# Nanobody design against nucleoside 2-deoxyribosyltransferase

The target is nucleoside 2-deoxyribosyltransferase from Candidatus Dojkabacteria, possibly a single domain of it.

Target sequence: MKIYFAHSTAFDYQEEYYNPIHSASWSKDFELVFPHEHNAGLYDSQGEMRSFDLVVAEVSYPSTGLGIELGWANSIGIPILCIYKKRH

Starting nanobody, numbered sequentially: EVQLVESGGGLVQPGGSLRLSCTASGMIPRIAFMGWYRQAPGNQRELAATIFINGSTKYADSVKGRFTISRDKNTVYLQMNSLKPEDTAVYYCHLLLTDEDGLLGLYWGQGTQVTVSS

A model of the two together, with the target as the first chain:
Amino acid sequence: MKIYFAHSTAFDYQEEYYNPIHSASWSKDFELVFPHEHNAGLYDSQGEMRSFDLVVAEVSYPSTGLGIELGWANSIGIPILCIYKKRH
Amino acid sequence: EVQLVESGGGLVQPGGSLRLSCTASGMIPRIAFMGWYRQAPGNQRELAATIFINGSTKYADSVKGRFTISRDKNTVYLQMNSLKPEDTAVYYCHLLLTDEDGLLGLYWGQGTQVTVSS
């Protein structure tokens, strides 16, 4: 099972999104795809979208790019889970 | 806490049928997928069937056409038809969800034994 982690760049996604997932005990049970972990360039999520079984989207900080990615996933039938953080 | 209650396992003859069920209870936020892994003696766990939040399904090739996964709210069902001795395993209900704070969690049932033998 291959899971793509979609998000905007408008927050510290390494600390707030990637790191907690990597620390979870279940992170080794699936193939996890983090678009900005390997390099400084853009990940080609449009070209790879059909390969994902699930998109998990952090939607607390919306962006046009995130919206387009979710539109692609939805149009080809990839399931999407939206998550967000509560604020005090 | 999320709790998973499994039922429907047992002993059945080859060619027989069983229906597994699993209900998620407790605080139940948003479920990304529910499904079944199985583990035969001496083997690693393998995915048998998954149903996703959008209703799409995924099956292992070894069960395709014989097993049917379905969901009713927080309950997932696995209808197992034309059972073979190779289907003998412990079947684990599992789900991925986000909690109230937006954290992802994977949960496992205790497992239910399915034995296909003459």
């Amino acid at each position: 099972m291959k899971i793509y982690f979609a998000h905007s760049t408008a927050f510290d996604y390494q600390e707030e999104y990637y790191n907690p997932i990597h620390s979870a005990s279940w992170s080794k049970d699936f193939e996890l795809v983090f678009p900005h972990e390997h390099n400084a360039g853009l990940y080609d999520s449009q070209g790879e979208m059909r390969s994902f079984d699930l998109v998990v989207a952090e939607v607390s900080y919306p962006s046009t790019g995130l919206g387009i990615e979710l539109g692609w996933a939805n149009s080809i039938g990839i399931p999407i889970l939206c998550i967000y953080k509560k604020r005090h | 806490e999320v709790q998973l209650v499994e039922s429907g396992g047992g002993l059945v003859q080859p060619g027989g049928s069983l229906r597994l069920s699993c209900t998620a209870s407790g605080m139940i936020p948003r479920i990304a997928f529910m499904g079944w892994y199985r583990q035969a003696p001496g083997n690693q766990r393998e995915l048998a069937a998954t149903i996703f939040i959008n209703g799409s399904t995924k099956y292992a090739d070894s069960v395709k056409g014989r097993f049917t996964i379905s969901r009713d709210k927080n309950t997932v069902y696995l209808q197992m038809n034309s059972l073979k001795p190779e289907d003998t395993a412990v079947y684990y209900c599992h789900l991925l969800l986000t909690d109230e704070d937006g954290l992802l969690g994977l949960y496992w049932g205790q497992g239910t034994q399915v034995t296909v033998s003459s």

All structures and outcomes here are computed predictions, untested by experiment.

## Design 1

What happens with isoleucine in place of Phe52 and glutamine in place of Asn54? In the binder's CDR2, Phe52 rests against target Met1, Asp53 and Pro79. Asn54 touches target Pro79 and hydrogen-bonds to the Gly77 backbone.

Result: Predicted affinity decreases from the starting level. The binder cannot be placed reliably, and either mutation could be responsible.

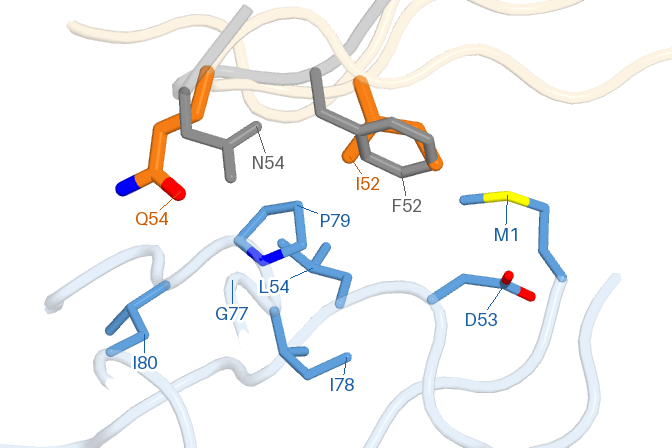
Isoleucine in place of Phe52 and glutamine in place of Asn54 near target Met1, Asp53, Gly77 and Pro79, with old side chains gray, new ones orange and target residues blue. Each close-up shows one of several predicted models, with close polar atoms joined by dashes; the text goes by what most predictions agree on, which may be fewer bonds.

## Design 2

What does leucine in place of Asn54 do alone, beside the target's Gly77–Pro79 loop?

Result: The predicted loss is large, and the binder's position is uncertain. Leucine is similar in size but has no amide, so this spot probably suits a polar group.

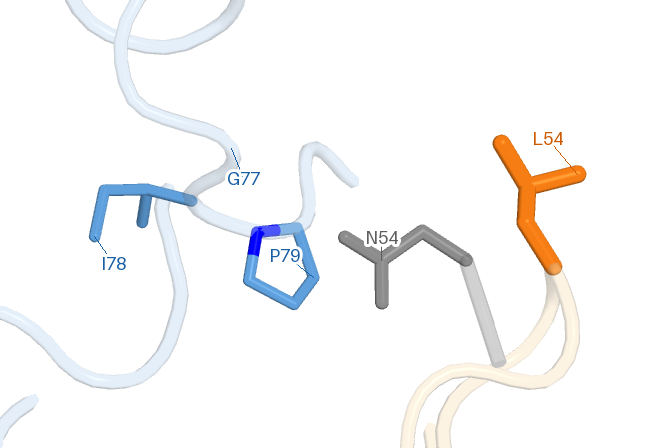
Leucine in place of Asn54, near target Gly77 and Pro79.

## Design 3

How does valine in place of Leu96 fare? This CDR3 leucine only grazes target Trp26 and Leu54.

Result: Predicted binding is greatly reduced, with no dependable binding arrangement. Shortening the side chain may leave a gap against these hydrophobic residues. The starting nanobody remains the best design so far.

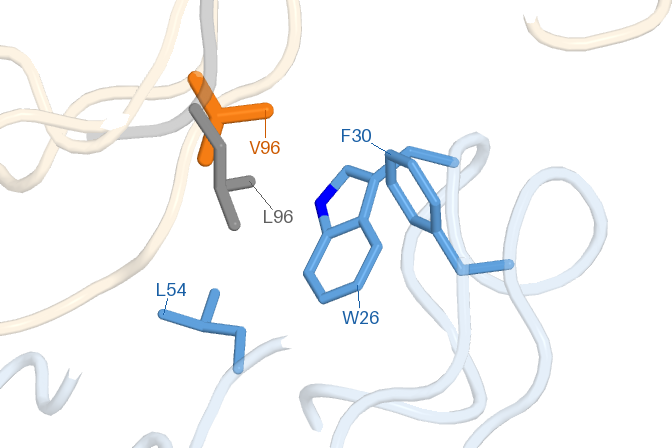
Valine in place of Leu96, near target Trp26, Phe30 and Leu54.

## Design 4

What follows from serine in place of Gly102 and tyrosine in place of Leu106? In CDR3, Gly102 brushes target Ile83 and Tyr84, while Leu106 lies against target Trp26 and Phe30.

Result: Predicted affinity increases, and both mutations are kept. Tyr106 retains the aromatic neighbors and reaches target Asp29, plausibly suiting both with its ring and hydroxyl. Ser102 only skims target Ile83. Binder Glu100 gains a backbone hydrogen bond with target Tyr84, though Asn54 loses its bond. Neither mutation can be credited alone.

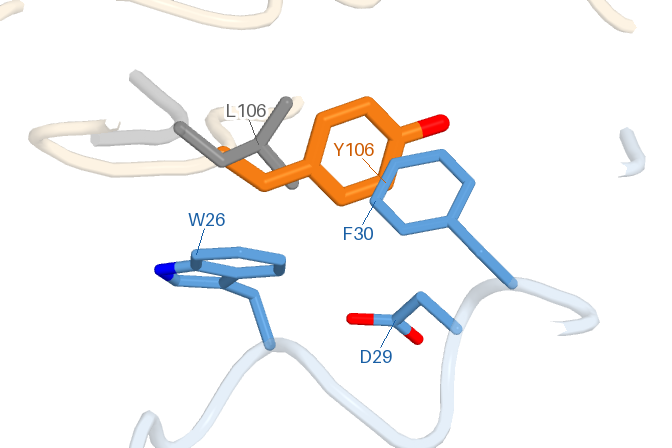
Tyrosine in place of Leu106, near target Trp26, Asp29 and Phe30.

## Design 5

What about phenylalanine in place of Leu96, which now makes only glancing contact with target Phe30?

Result: There is a predicted gain, making this the best design so far. Phe96 presses against target Trp26 and Phe30, and binder Leu103 gains contact with target Ile21 and Val56. The ring likely fills space that leucine and valine leave open.

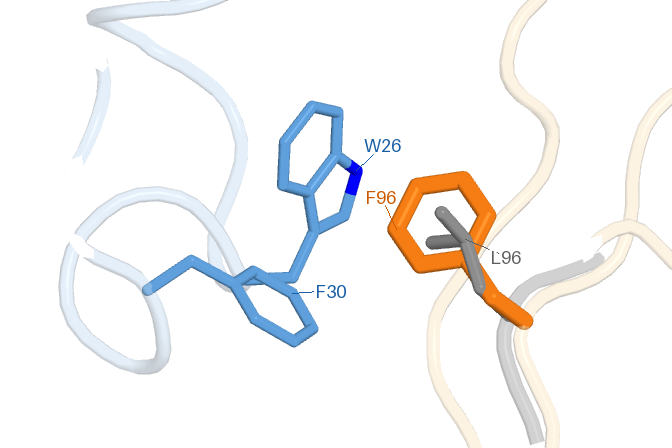
Phenylalanine in place of Leu96, near target Trp26 and Phe30.

## Design 6

Does histidine in place of Tyr106 change the fit against target Trp26, Asp29 and Phe30?

Result: Predicted binding is essentially unchanged, so tyrosine stays. His106 keeps those neighbors and hydrogen-bonds to Asp29. A smaller ring with a polar edge apparently does the same job.

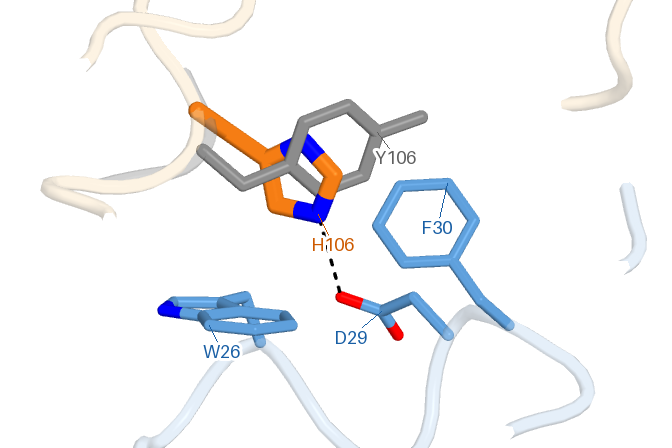
Histidine in place of Tyr106, near target Trp26, Asp29 and Phe30.

## Design 7

How does lysine in place of Tyr106 suit that same aromatic and acidic patch?

Result: The mutation is predicted to be harmful and is dropped. Lys106 forms a salt bridge with target Asp29 and still touches Trp26 and Phe30, but binder Glu100 loses its hold on target Tyr84 and Lys86. The charge pair seemingly cannot make up for a flat ring.

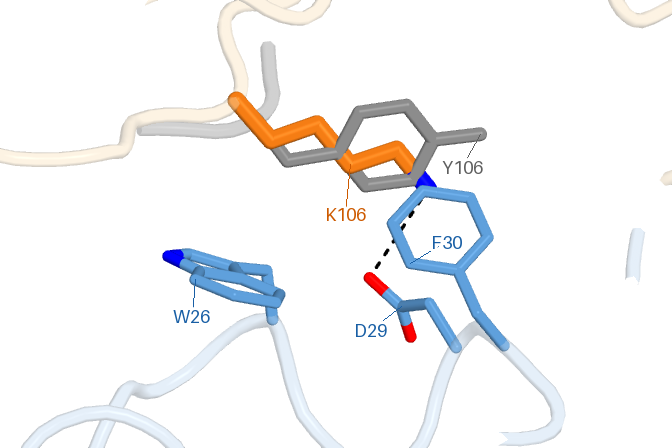
Lysine in place of Tyr106, near target Trp26, Asp29 and Phe30.

## Design 8

What comes of arginine in place of Asp101 and phenylalanine in place of Tyr106? In CDR3, Asp101 lightly touches target Ile83 through Lys86, and Tyr106 meets target Trp26, Asp29 and Phe30.

Result: Predicted affinity decreases sharply against the best design so far. Phe106 keeps only Phe30, while Arg101 lies against target Lys86. The missing hydroxyl, the neighboring positive charges or both could be the cause.

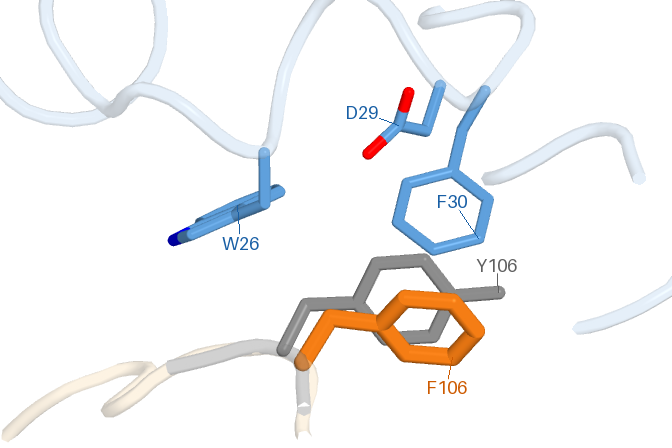
Phenylalanine in place of Tyr106, near target Trp26, Asp29 and Phe30.

## Design 9

What is the effect of leucine in place of Phe96 and tryptophan in place of Tyr106? Both existing rings contact target Trp26 and Phe30, and Tyr106 also meets Asp29.

Result: A large predicted loss rules out the pair. Trp106 keeps tyrosine's neighbors, but Leu96 makes no lasting contact with the target. Design 5 suggests that losing Phe96 explains at least part of this, leaving tryptophan's own effect unknown.

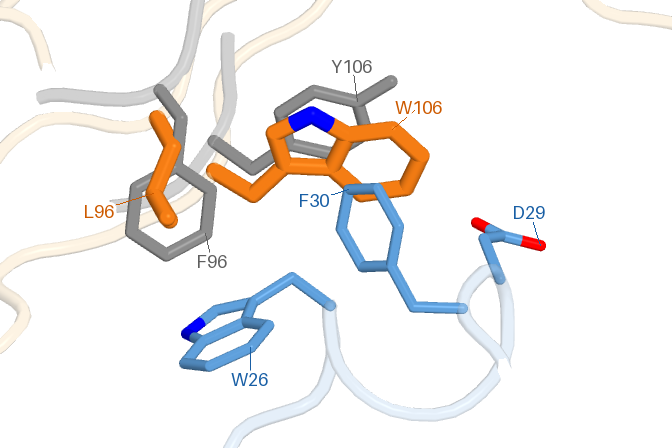
Leucine in place of Phe96 and tryptophan in place of Tyr106, near target Trp26, Asp29 and Phe30.

## Design 10

How do valine in place of Phe96 and alanine in place of Gly105 perform? Phe96 sits against target Trp26 and Phe30, while Gly105, also in CDR3, just brushes Trp26.

Result: Predicted binding is much reduced, and no clear placement emerges. Valine is the likelier cause, given Design 3, though alanine may contribute.

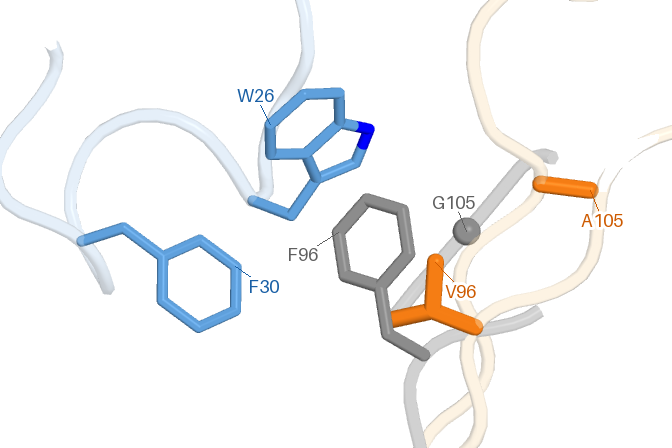
Valine in place of Phe96 and alanine in place of Gly105, near target Trp26 and Phe30.

## Design 11

What happens with tyrosine in place of Phe96 and valine in place of Thr98? Phe96 contacts target Trp26 and Phe30, and CDR3's Thr98 rests on Leu81 in a target strand.

Result: The pair is predicted to be very harmful, and the modelled complex is unreliable. A hydroxyl added at 96 may fit poorly among hydrophobic neighbors, or the one removed at 98 may matter.

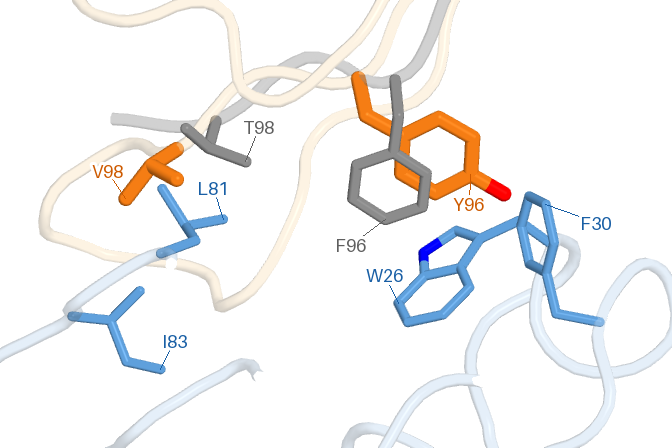
Tyrosine in place of Phe96 and valine in place of Thr98, near target Trp26, Phe30, Leu81 and Ile83.

## Design 12

What does tyrosine in place of Phe33 do? This CDR1 ring nestles against target Met1, Phe30 and Leu54.

Result: Predicted affinity decreases steeply, leaving Design 5 as the best design so far. Tyr33 keeps Met1 and Phe30 but loses Leu54. The hydroxyl is the only addition, so this hydrophobic site probably lacks room or a partner for it.

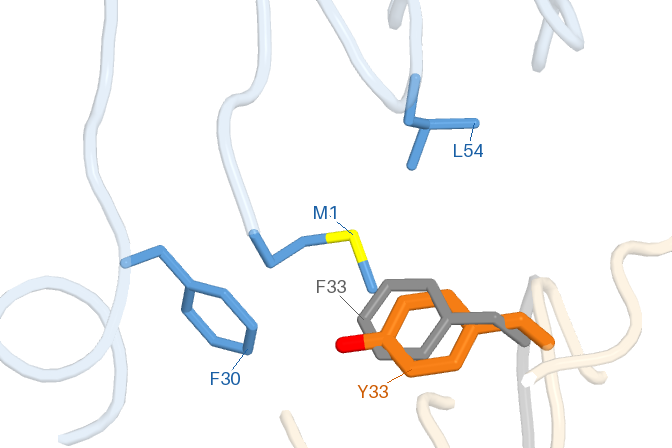
Tyrosine in place of Phe33, near target Met1, Phe30 and Leu54.

## Design 13

What follows from arginine in place of Ser56 and isoleucine in place of Gly105? CDR2's Ser56 grazes target Pro79, and Gly105 grazes target Trp26.

Result: Predicted binding is improved, and both mutations carry forward. Arg56 lies along Pro79 and hydrogen-bonds to the target's Gly77 backbone, as Asn54 does once more. Binder Ala32 gains contact with target Leu54 and Leu81, while Ile105 remains marginal. Arginine's reach is a plausible explanation, but it is not tested alone.

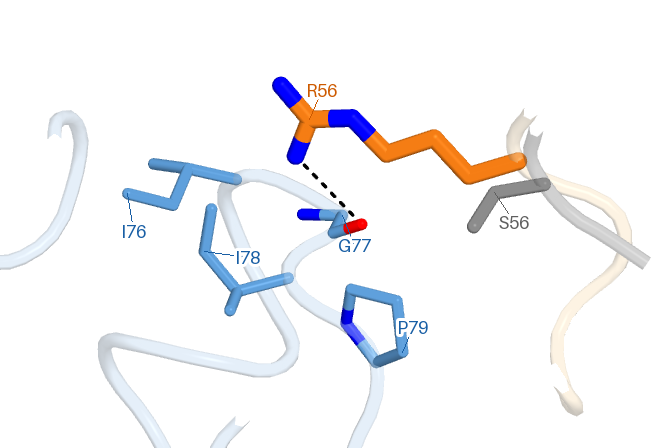
Arginine in place of Ser56, near target Gly77 and Pro79.

## Design 14

What about asparagine in place of Ile53 and arginine in place of Glu100? CDR2's Ile53 touches target Pro79, and CDR3's Glu100 touches target Lys86.

Result: The pair is predicted to be harmless but brings no advantage and is not kept. Asn53 hydrogen-bonds to the target's Ile80 backbone, and Arg100 bonds through its own backbone to Lys86. Both positions may be tolerant, or their effects may cancel.

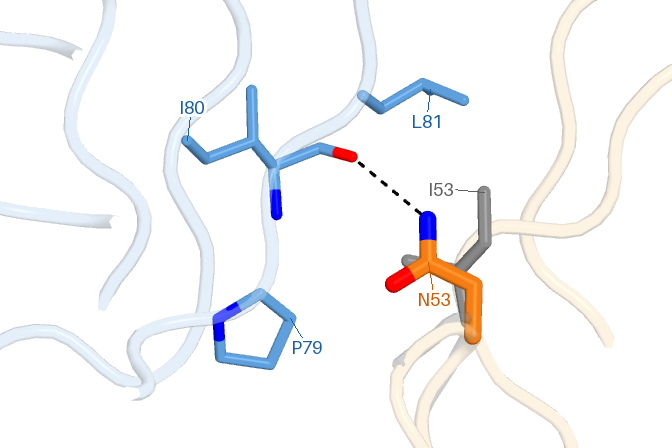
Asparagine in place of Ile53, near target Pro79, Ile80 and Leu81.

## Design 15

How do tyrosine in place of Asn54 and threonine in place of Arg56 fare? Both existing residues touch target Pro79 and hydrogen-bond to the Gly77 backbone.

Result: There is a predicted loss relative to Design 13. Tyr54 only skims target Ile80, and Thr56 keeps Pro79 alone. Giving up the bonds to Gly77 likely contributes, though each mutation's share is unknown.

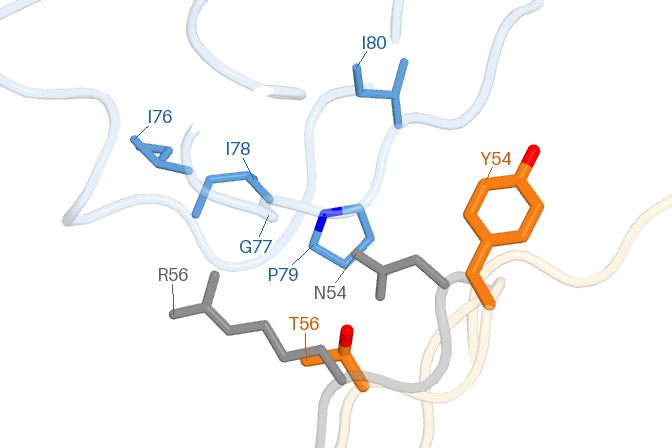
Tyrosine in place of Asn54 and threonine in place of Arg56, near target Gly77, Pro79 and Ile80.

## Design 16

What comes of serine in place of Thr50 and leucine in place of Asn54? In CDR2, Thr50 brushes target Met1, while Asn54 engages target Gly77 and Pro79.

Result: Predicted binding is reduced. Ser50 stays in faint contact with Met1, and Leu54 has no consistent partner on the target. A new salt bridge between binder Arg45 and target Asp29 does not compensate. As in Design 2, the missing amide is the likely problem.

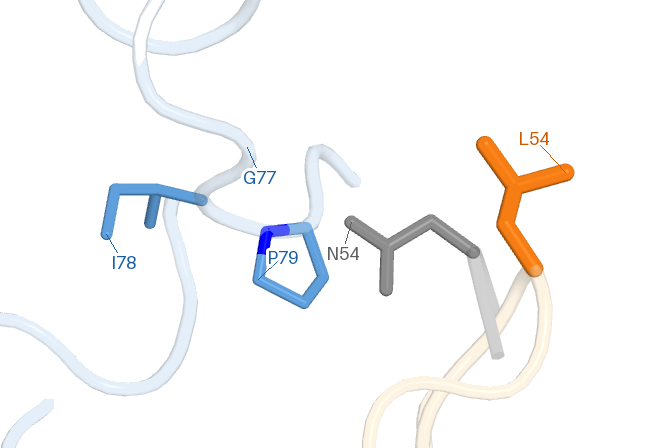
Leucine in place of Asn54, near target Gly77 and Pro79.

## What the predictions favor

Design 13 is the best overall, with far higher predicted affinity than the start and a confidently modelled interface. It carries Arg56, Phe96, Ser102, Ile105 and Tyr106.

Final sequence: EVQLVESGGGLVQPGGSLRLSCTASGMIPRIAFMGWYRQAPGNQRELAATIFINGRTKYADSVKGRFTISRDKNTVYLQMNSLKPEDTAVYYCHLFLTDEDSLLIYYWGQGTQVTVSS

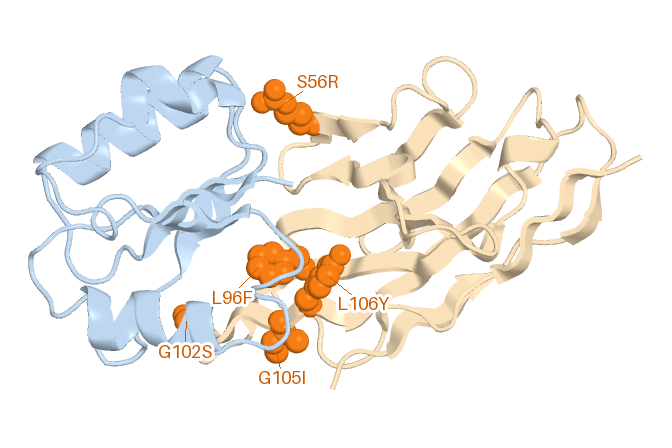
The final complex, with the target pale blue, the binder pale orange and side chains that differ from the start as orange spheres.

The predictions favor phenylalanine at binder positions 33 and 96, covering the target's hydrophobic Met1, Trp26, Phe30 and Leu54. At 106, beside target Asp29, they favor a ring with a polar group, tyrosine or histidine.

Around target Gly77 and Pro79, they favor the hydrogen-bond donors Asn54 and Arg56, supported by Phe52. Every design replacing Asn54 does worse, although Design 4 shows that its bond can lapse amid a predicted gain.

Other modelled contacts are not tested individually. Binder Arg30, Ala32 and Thr98 cover target Leu81, and binder Leu104 meets target Ile21, Trp26 and Val56. Binder Lys58 and Asp101 form salt bridges with target Asp53 and Lys86, respectively.

The predictions argue against smaller side chains at 96, a hydroxyl on the ring at 33, leucine at 54 and lysine at 106, even with its salt bridge.